# Reading the interface between a minibinder and a Sphingomonas protein

Our target is a DUF6950 domain-containing protein from Sphingomonas, and our starting design is a minibinder of 89 residues. Every structure and every effect on binding described here comes from computation, not experiment.

Target sequence: MTANPDWPDHCADRAAGHVLAASGVDVWAILDAPPPRSWRDAAALYRRHGVRSLSELVSRALGPSLSPLLARRGDIVRRGWALGICAGEVATFFGGNAVSMAEVEEAWRIDDADVIQCKLERAP

Starting design: MTDEIFEEFADVGDELQKEYKNGEIKDKKEFPEKLIKKLAKIIKKEKGLSKEEKKELIELGTALAFFFISDDPETFSEAHLEFVELVLN

A model of the two together, with the target as the first chain:
Amino acid sequence: MTANPDWPDHCADRAAGHVLAASGVDVWAILDAPPPRSWRDAAALYRRHGVRSLSELVSRALGPSLSPLLARRGDIVRRGWALGICAGEVATFFGGNAVSMAEVEEAWRIDDADVIQCKLERAP
Amino acid sequence: MTDEIFEEFADVGDELQKEYKNGEIKDKKEFPEKLIKKLAKIIKKEKGLSKEEKKELIELGTALAFFFISDDPETFSEAHLEFVELVLN
């Protein structure tokens, strides 16, 4: 089955695309799943990894989160159930909204592929 | 959570995907409201669910809605609160 062109854009897919472009890391390969193309696919992904939150899912792909105070430009950020990108003093979200980094709740470092792989090999 | 409830959740998602493909849903901001209303009916129809089991299903449903509609941090917080009210109140 090809990509689903009738799905609306969503922040998880956009975040994955950003990580791939910035670092060459394919987060769906890390999660051992194809990119979800339906709510059914997403539900199966959460069940497969035993996660119940966006924070837990992103951490499974990118390693432990870090304080937003330590975020660098290009890092993935979260506010509530939305993912975005640190742009310095502000974070930009994939719907076009921007907020101060002071309002960001979590961040994940965009490491190159070798660093991500080391983090994954040390995870249980 | 039983496989039947999981399948019912997935079926709702499949239904909304068809509505979007067919042009019946034109604005993705409609998804949270439609999704949570349908999922809430499923949860309320299931007899014997504890309050904790309902909370787990609410969290899963919210996370699934986020996967497809997460452009605006405030919109998802509002949808989650509405979902809680529909299921637990």

How does this design sit? Its first helix lays acidic side chains against the target's Arg40 and Arg47. Its third helix brings Leu64, Phe66, Phe67 and Phe68 to a largely nonpolar surface that includes the target's Trp39, Ala42, Tyr46 and Leu54. The second helix also reaches the target's Trp39, and the fourth meets its Trp81.

Every edit is made in the binder, on the best design so far.

## 1. Leu35Val

Leu35, in the second helix, rests against the target's Trp39. How does Leu35Val alter the interaction?

The predicted interaction is essentially unaltered, and the starting design stays. Valine still reaches the tryptophan, so a shorter nonpolar side chain seems sufficient here.

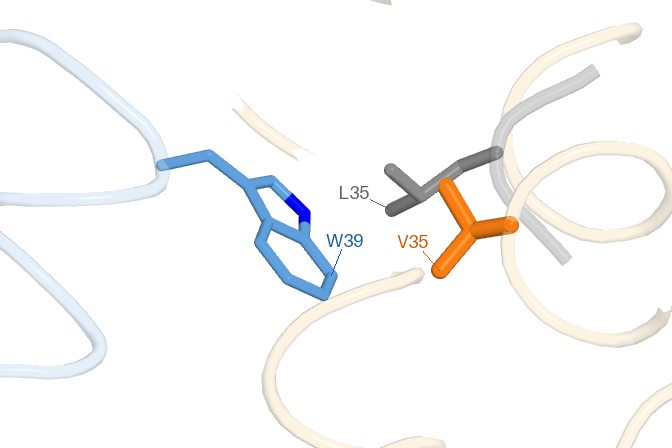
Leu35Val beside the target's Trp39, with the old side chain in gray, the new one in orange and target residues in blue. In every panel, a dashed line is a polar contact in that particular model; some don't hold up in repeat predictions, and the text doesn't count them.

## 2. Thr62Met and Phe76Leu

Thr62, in the third helix, and Phe76, in the fourth, both touch the target's Trp81. Which binds more tightly, the candidate with Thr62Met and Phe76Leu or the starting design?

The candidate is predicted to, and both edits are carried forward. Both new residues meet Trp81, and Leu76 also reaches the target's Ala82. Flexible nonpolar side chains may fit around the indole ring more closely, though we cannot divide the credit between them.

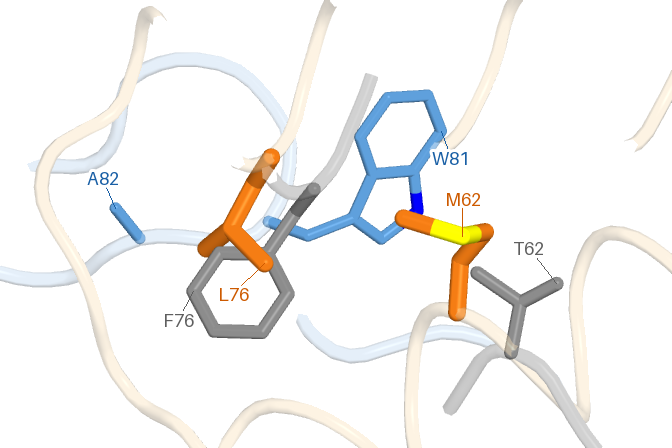
Phe76Leu and Thr62Met with the target's Trp81 and Ala82.

## 3. Ala10Met

Ala10, in the first helix, lies against the target's Arg40. Where should Ala10Met rank against the best design so far?

About level in predicted binding, so it is not kept. Methionine touches the target's Trp39 and Ala43 as well as Arg40, but covering more surface brings no evident gain.

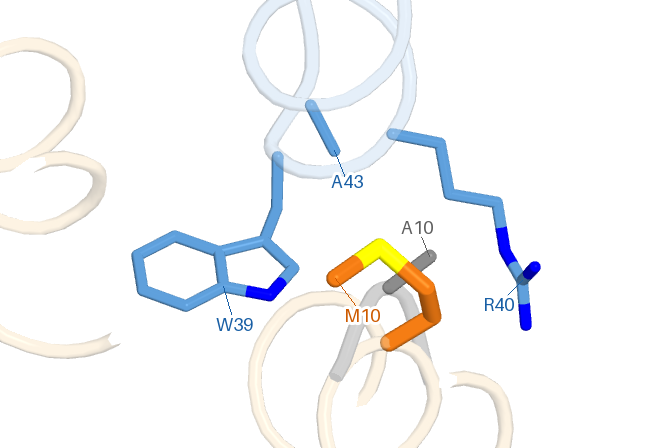
Ala10Met with the target's Trp39, Arg40 and Ala43.

## 4. Asp3Glu

Asp3, near the start of the first helix, forms a salt bridge with the target's Arg47. What does Asp3Glu do to the interaction?

The modelled interaction hardly changes, and aspartate stays. Glutamate preserves the salt bridge and lies along the arginine. Either acid seems able to reach this long, flexible partner.

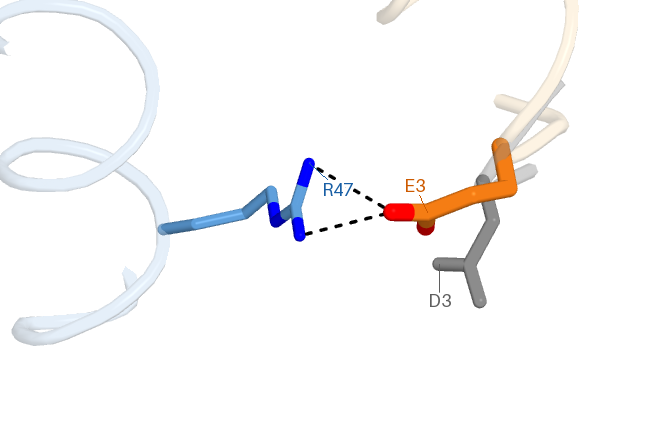
Asp3Glu with the target's Arg47.

## 5. Ala10Gly

Return to Ala10 and its contact with the target's Arg40. Which holds the target more tightly, Ala10Gly or the best design so far?

The glycine candidate does, by prediction, and becomes the best design so far. Gly10 only grazes the target's Trp39 and Arg40, while the binder's Phe68 gains contact with the target's Ser38. Removing the methyl group may let the binder settle differently. Yet methionine did no harm here, so simple crowding is not a full explanation.

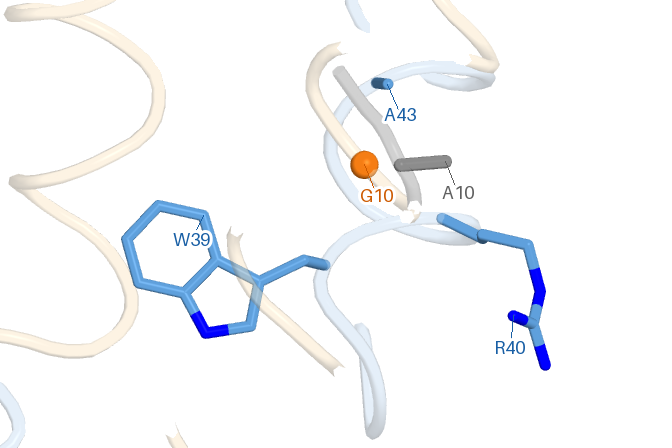
Ala10Gly with the target's Trp39, Arg40 and Ala43.

## 6. Lys21Val and Leu64Pro

Lys21, in the first helix, now has no lasting contact with the target. Leu64, in the third, sits among the target's Trp39, Ala42, Ala43 and Tyr46. How should we rank Lys21Val with Leu64Pro?

Below the best design so far in predicted binding, and both edits are dropped. Val21 touches the target's Asp6, while Pro64 keeps the leucine's partners except Tyr46. Proline lacks the backbone NH that a helix needs for hydrogen bonding, making it a likely culprit, though it is not tested alone.

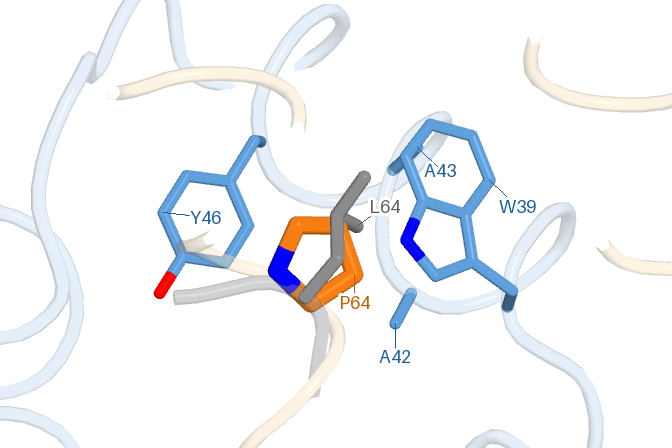
Leu64Pro with the target's Trp39, Ala42, Ala43 and Tyr46.

## 7. Phe68Leu

Phe68, at the end of the third helix, touches the target's His10, Ser38, Trp39 and Ala42. How does Phe68Leu affect the interaction?

It leaves the computed interaction about the same, and phenylalanine is retained. Leucine keeps only the contact with Trp39, which suggests that the ring's other contacts contribute little.

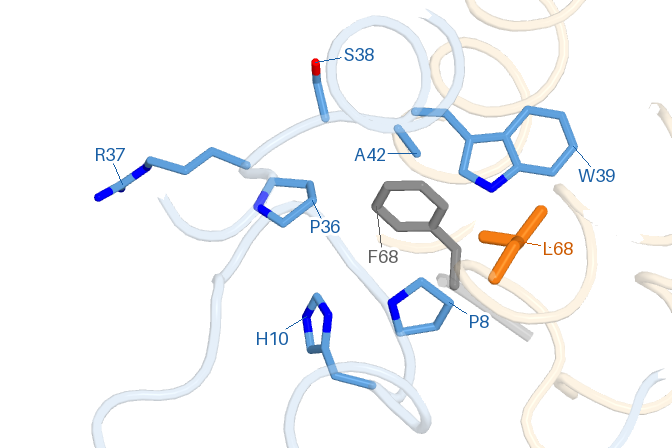
Phe68Leu with nearby target residues, including His10, Ser38, Trp39 and Ala42.

## 8. Glu59Lys

Glu59, in the third helix, leans on the target's Trp81 and hydrogen-bonds to it. Which is the tighter binder, Glu59Lys or the best design so far?

The best design so far has the stronger predicted binding, so glutamate stays. Lysine still touches Trp81, but the hydrogen bond disappears. A carboxylate can accept a bond from the indole NH, whereas lysine's charged amine cannot. A positive charge near the target's Arg52 may add to the cost.

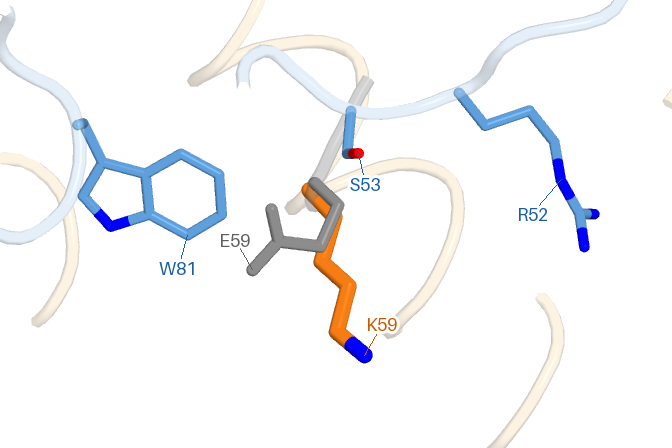
Glu59Lys with the target's Arg52, Ser53 and Trp81.

## 9. Gly10Phe and Phe31Asp

Gly10 just brushes the target's Trp39 and Arg40, while Phe31, in the second helix, meets its Trp7 and Trp39. Where does a candidate with Gly10Phe and Phe31Asp rank?

Far below the best design so far in predicted binding, and it is set aside. Phe10 contacts the target's Arg40 and Ala43, but Asp31 finds no consistent partner. Trading an aromatic ring for a charge beside tryptophans is plausibly costly. The rigid ring at position 10 may also fit less easily than methionine did; this pair cannot tell us.

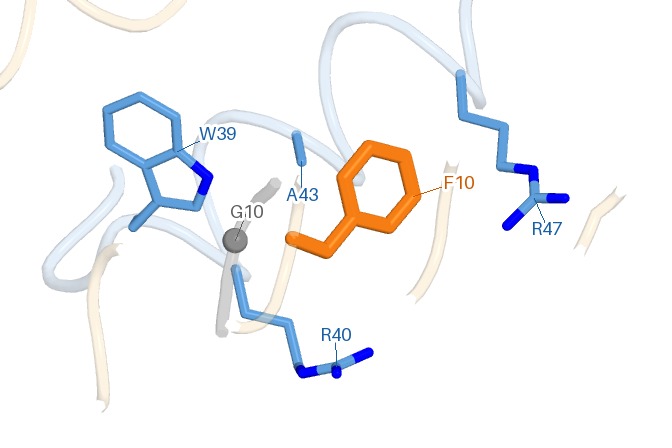
Gly10Phe with the target's Trp39, Arg40, Ala43 and Arg47.

## 10. Leu64Lys and Phe68Tyr

Leu64 and Phe68 lie a helical turn apart, both touching the target's Trp39 and Ala42. What do Leu64Lys and Phe68Tyr do to the interaction?

The predicted interaction is greatly diminished, and neither is kept. Lys64 loses Ala42 but stays among the target's Trp39, Ala43 and Tyr46. Tyr68 leaves Trp39 and meets the target's Trp7, adding a backbone hydrogen bond. Burying a charge in this nonpolar patch is probably expensive, although the tyrosine may share the blame.

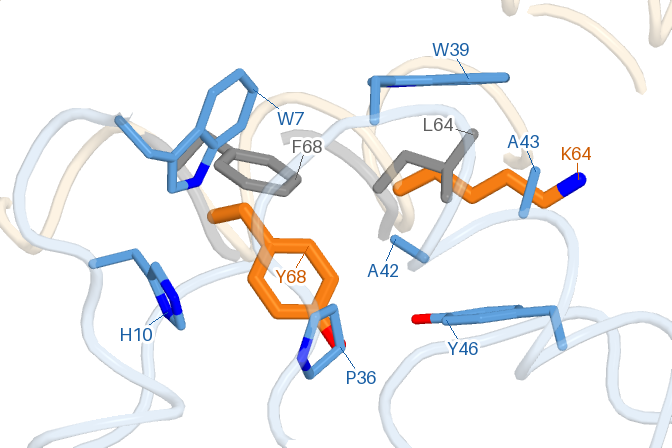
Phe68Tyr and Leu64Lys with nearby target residues, including Trp7, Trp39, Ala42, Ala43 and Tyr46.

## 11. Phe66Gly and Ser70Asn

Phe66, in the third helix, nestles against the target's Cys11, Ala12, Leu54 and Leu83. Ser70, in the following loop, hydrogen-bonds to the backbone of the target's Asp9. Which binds more tightly, the candidate with Phe66Gly and Ser70Asn or the best design so far?

The prediction favors the best design so far, which stands. Gly66 scarcely reaches the target, and Asn70 exchanges the hydrogen bond for contact with the target's Phe94. Either the vacated nonpolar space or the missing bond could account for the decline.

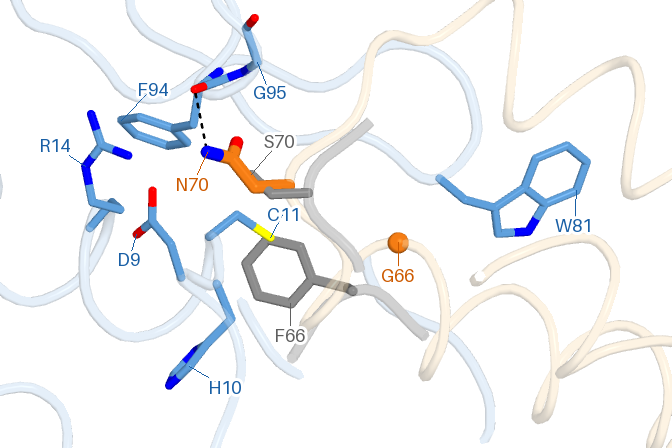
Ser70Asn and Phe66Gly with nearby target residues, including Asp9, Cys11, Trp81 and Phe94.

## 12. Gly13Val and Phe66Leu

Gly13, in the first helix, makes a backbone hydrogen bond to the target's Trp39, and Phe66 occupies its site beside the target's Leu54 and Leu83. How should Gly13Val with Phe66Leu be ranked?

Its predicted binding falls far below the best design so far, so both edits are discarded. Val13 touches Trp39 without the hydrogen bond, and Leu66 has no stable target contact. The valine may obstruct a close approach, or leucine may be a poor substitute for the ring, or both.

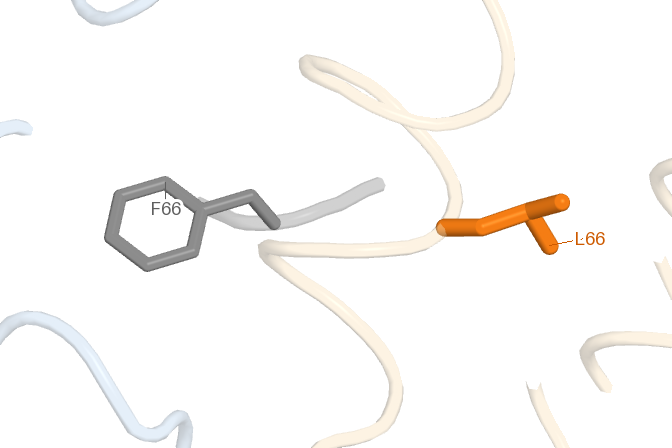
Phe66Leu, with the old binder laid onto the new pose and no target residue near enough to draw.

## 13. Gly13Ile and Phe67Ile

Here Gly13, with its bond to the target's Trp39, changes alongside Phe67. That third-helix ring is surrounded by the target's Ala12, Trp28, Pro36, Ala42, Leu45, Tyr46 and Leu57. How do Gly13Ile and Phe67Ile alter the interaction?

The modelled interaction is diminished, and neither is carried forward. The binder shifts on the target: Ile67 meets the target's Trp7 and His10 instead of the pocket, and Ile13 touches Trp39 without the hydrogen bond. Losing an aromatic anchor could explain the movement, but so could added bulk at position 13.

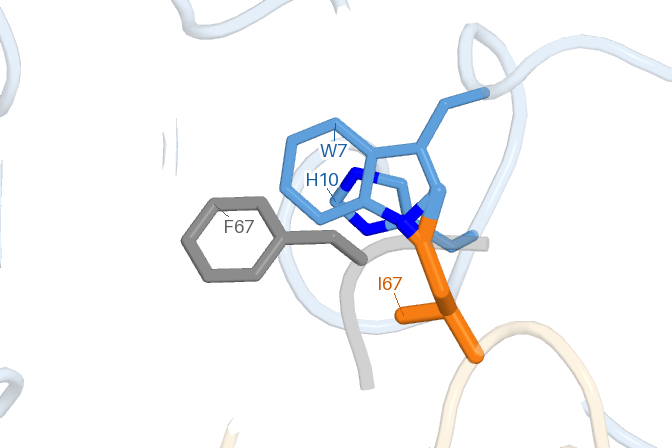
Phe67Ile with the target's Trp7 and His10, the old binder laid onto the new pose.

## 14. Ile69Val

Ile69, in the loop after the third helix, touches the target's Trp39. Which binds more tightly, Ile69Val or the best design so far?

The best design so far is expected to, so isoleucine remains. Valine loses Trp39 and only skims the target's Trp7 and Cys11. Unlike position 35, this position seems to need the extra carbon to reach the tryptophan.

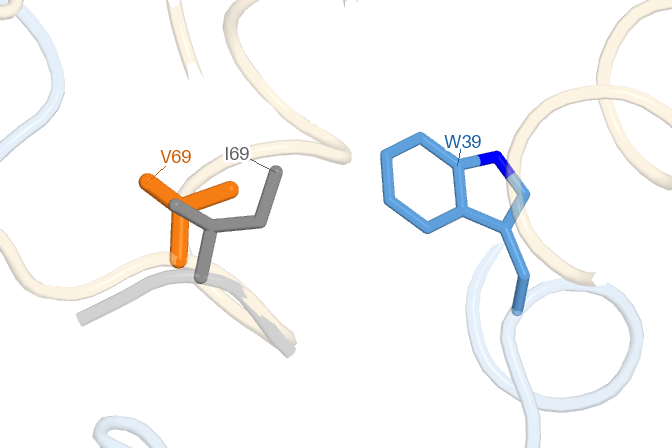
Ile69Val with the target's Trp39.

## 15. Phe6Leu

Phe6, in the first helix, contacts the target's Ala43, Tyr46, Arg47 and Arg52. Where does Phe6Leu rank?

Above the best design so far in predicted binding, and it takes that place. Leucine keeps Ala43 and Arg47, while the binder's Leu60 gains contact with the target's Arg52 and its Glu56 loses a salt bridge there. Leucine may fit more comfortably than the ring, though the contacts alone do not explain the gain.

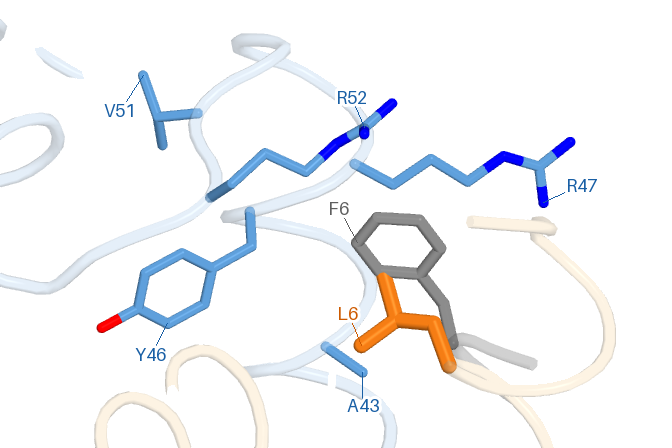
Phe6Leu with the target's Ala43, Tyr46, Arg47, Val51 and Arg52.

## 16. Leu6Val

Leu6 now rests against the target's Ala43 and Arg47. How does Leu6Val change the interaction?

The predicted interaction is much weaker, so leucine stays. Valine keeps Ala43 but no longer reaches Arg47, and branching close to the backbone suits a helix less well. With phenylalanine also trailing leucine, this position appears to favor an intermediate size.

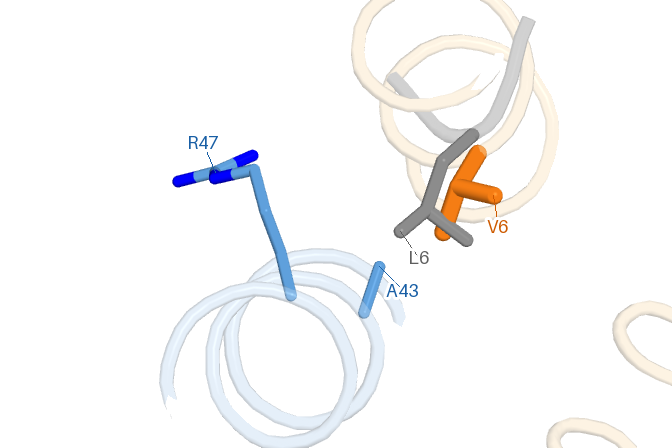
Leu6Val with the target's Ala43 and Arg47.

## What does this target want?

The best design overall comes from candidate 15 and carries Phe6Leu, Ala10Gly, Thr62Met and Phe76Leu. It ranks far above the start in predicted binding, and its interface is modelled with confidence.

Final design: MTDEILEEFGDVGDELQKEYKNGEIKDKKEFPEKLIKKLAKIIKKEKGLSKEEKKELIELGMALAFFFISDDPETLSEAHLEFVELVLN

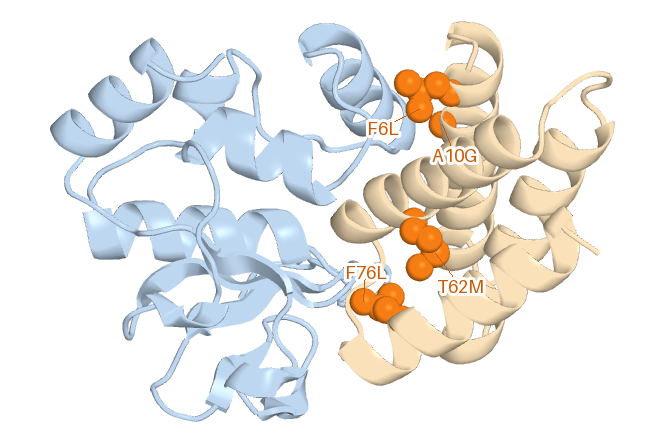
The whole final complex, with the target in pale blue, the binder in pale orange and side chains that differ from the start as orange spheres.

The predictions favor a nonpolar core on the binder's third helix: Leu64 against the target's Trp39 and Tyr46, with Phe66 and Phe67 in neighboring hydrophobic sites. These positions were changed only in paired edits, so their individual importance is inferred. The target's Trp39 is further covered by the binder's Phe31, leucine or valine at 35, and phenylalanine or leucine at 68. Around the target's Trp81 and Ala82, the predictions favor Met62 and Leu76 together, with Glu59 accepting a hydrogen bond.

On the first helix, they favor leucine at 6 and glycine at 10, and accept either acid at 3. Acidic side chains face the target's Arg40 and Arg47 in the final model.

What should we avoid? The predictions argue against valine at 6 or 69 and lysine at 59. Less directly, they discourage proline or lysine at 64, aspartate at 31, branched side chains at 13, and removing the rings at 66 and 67.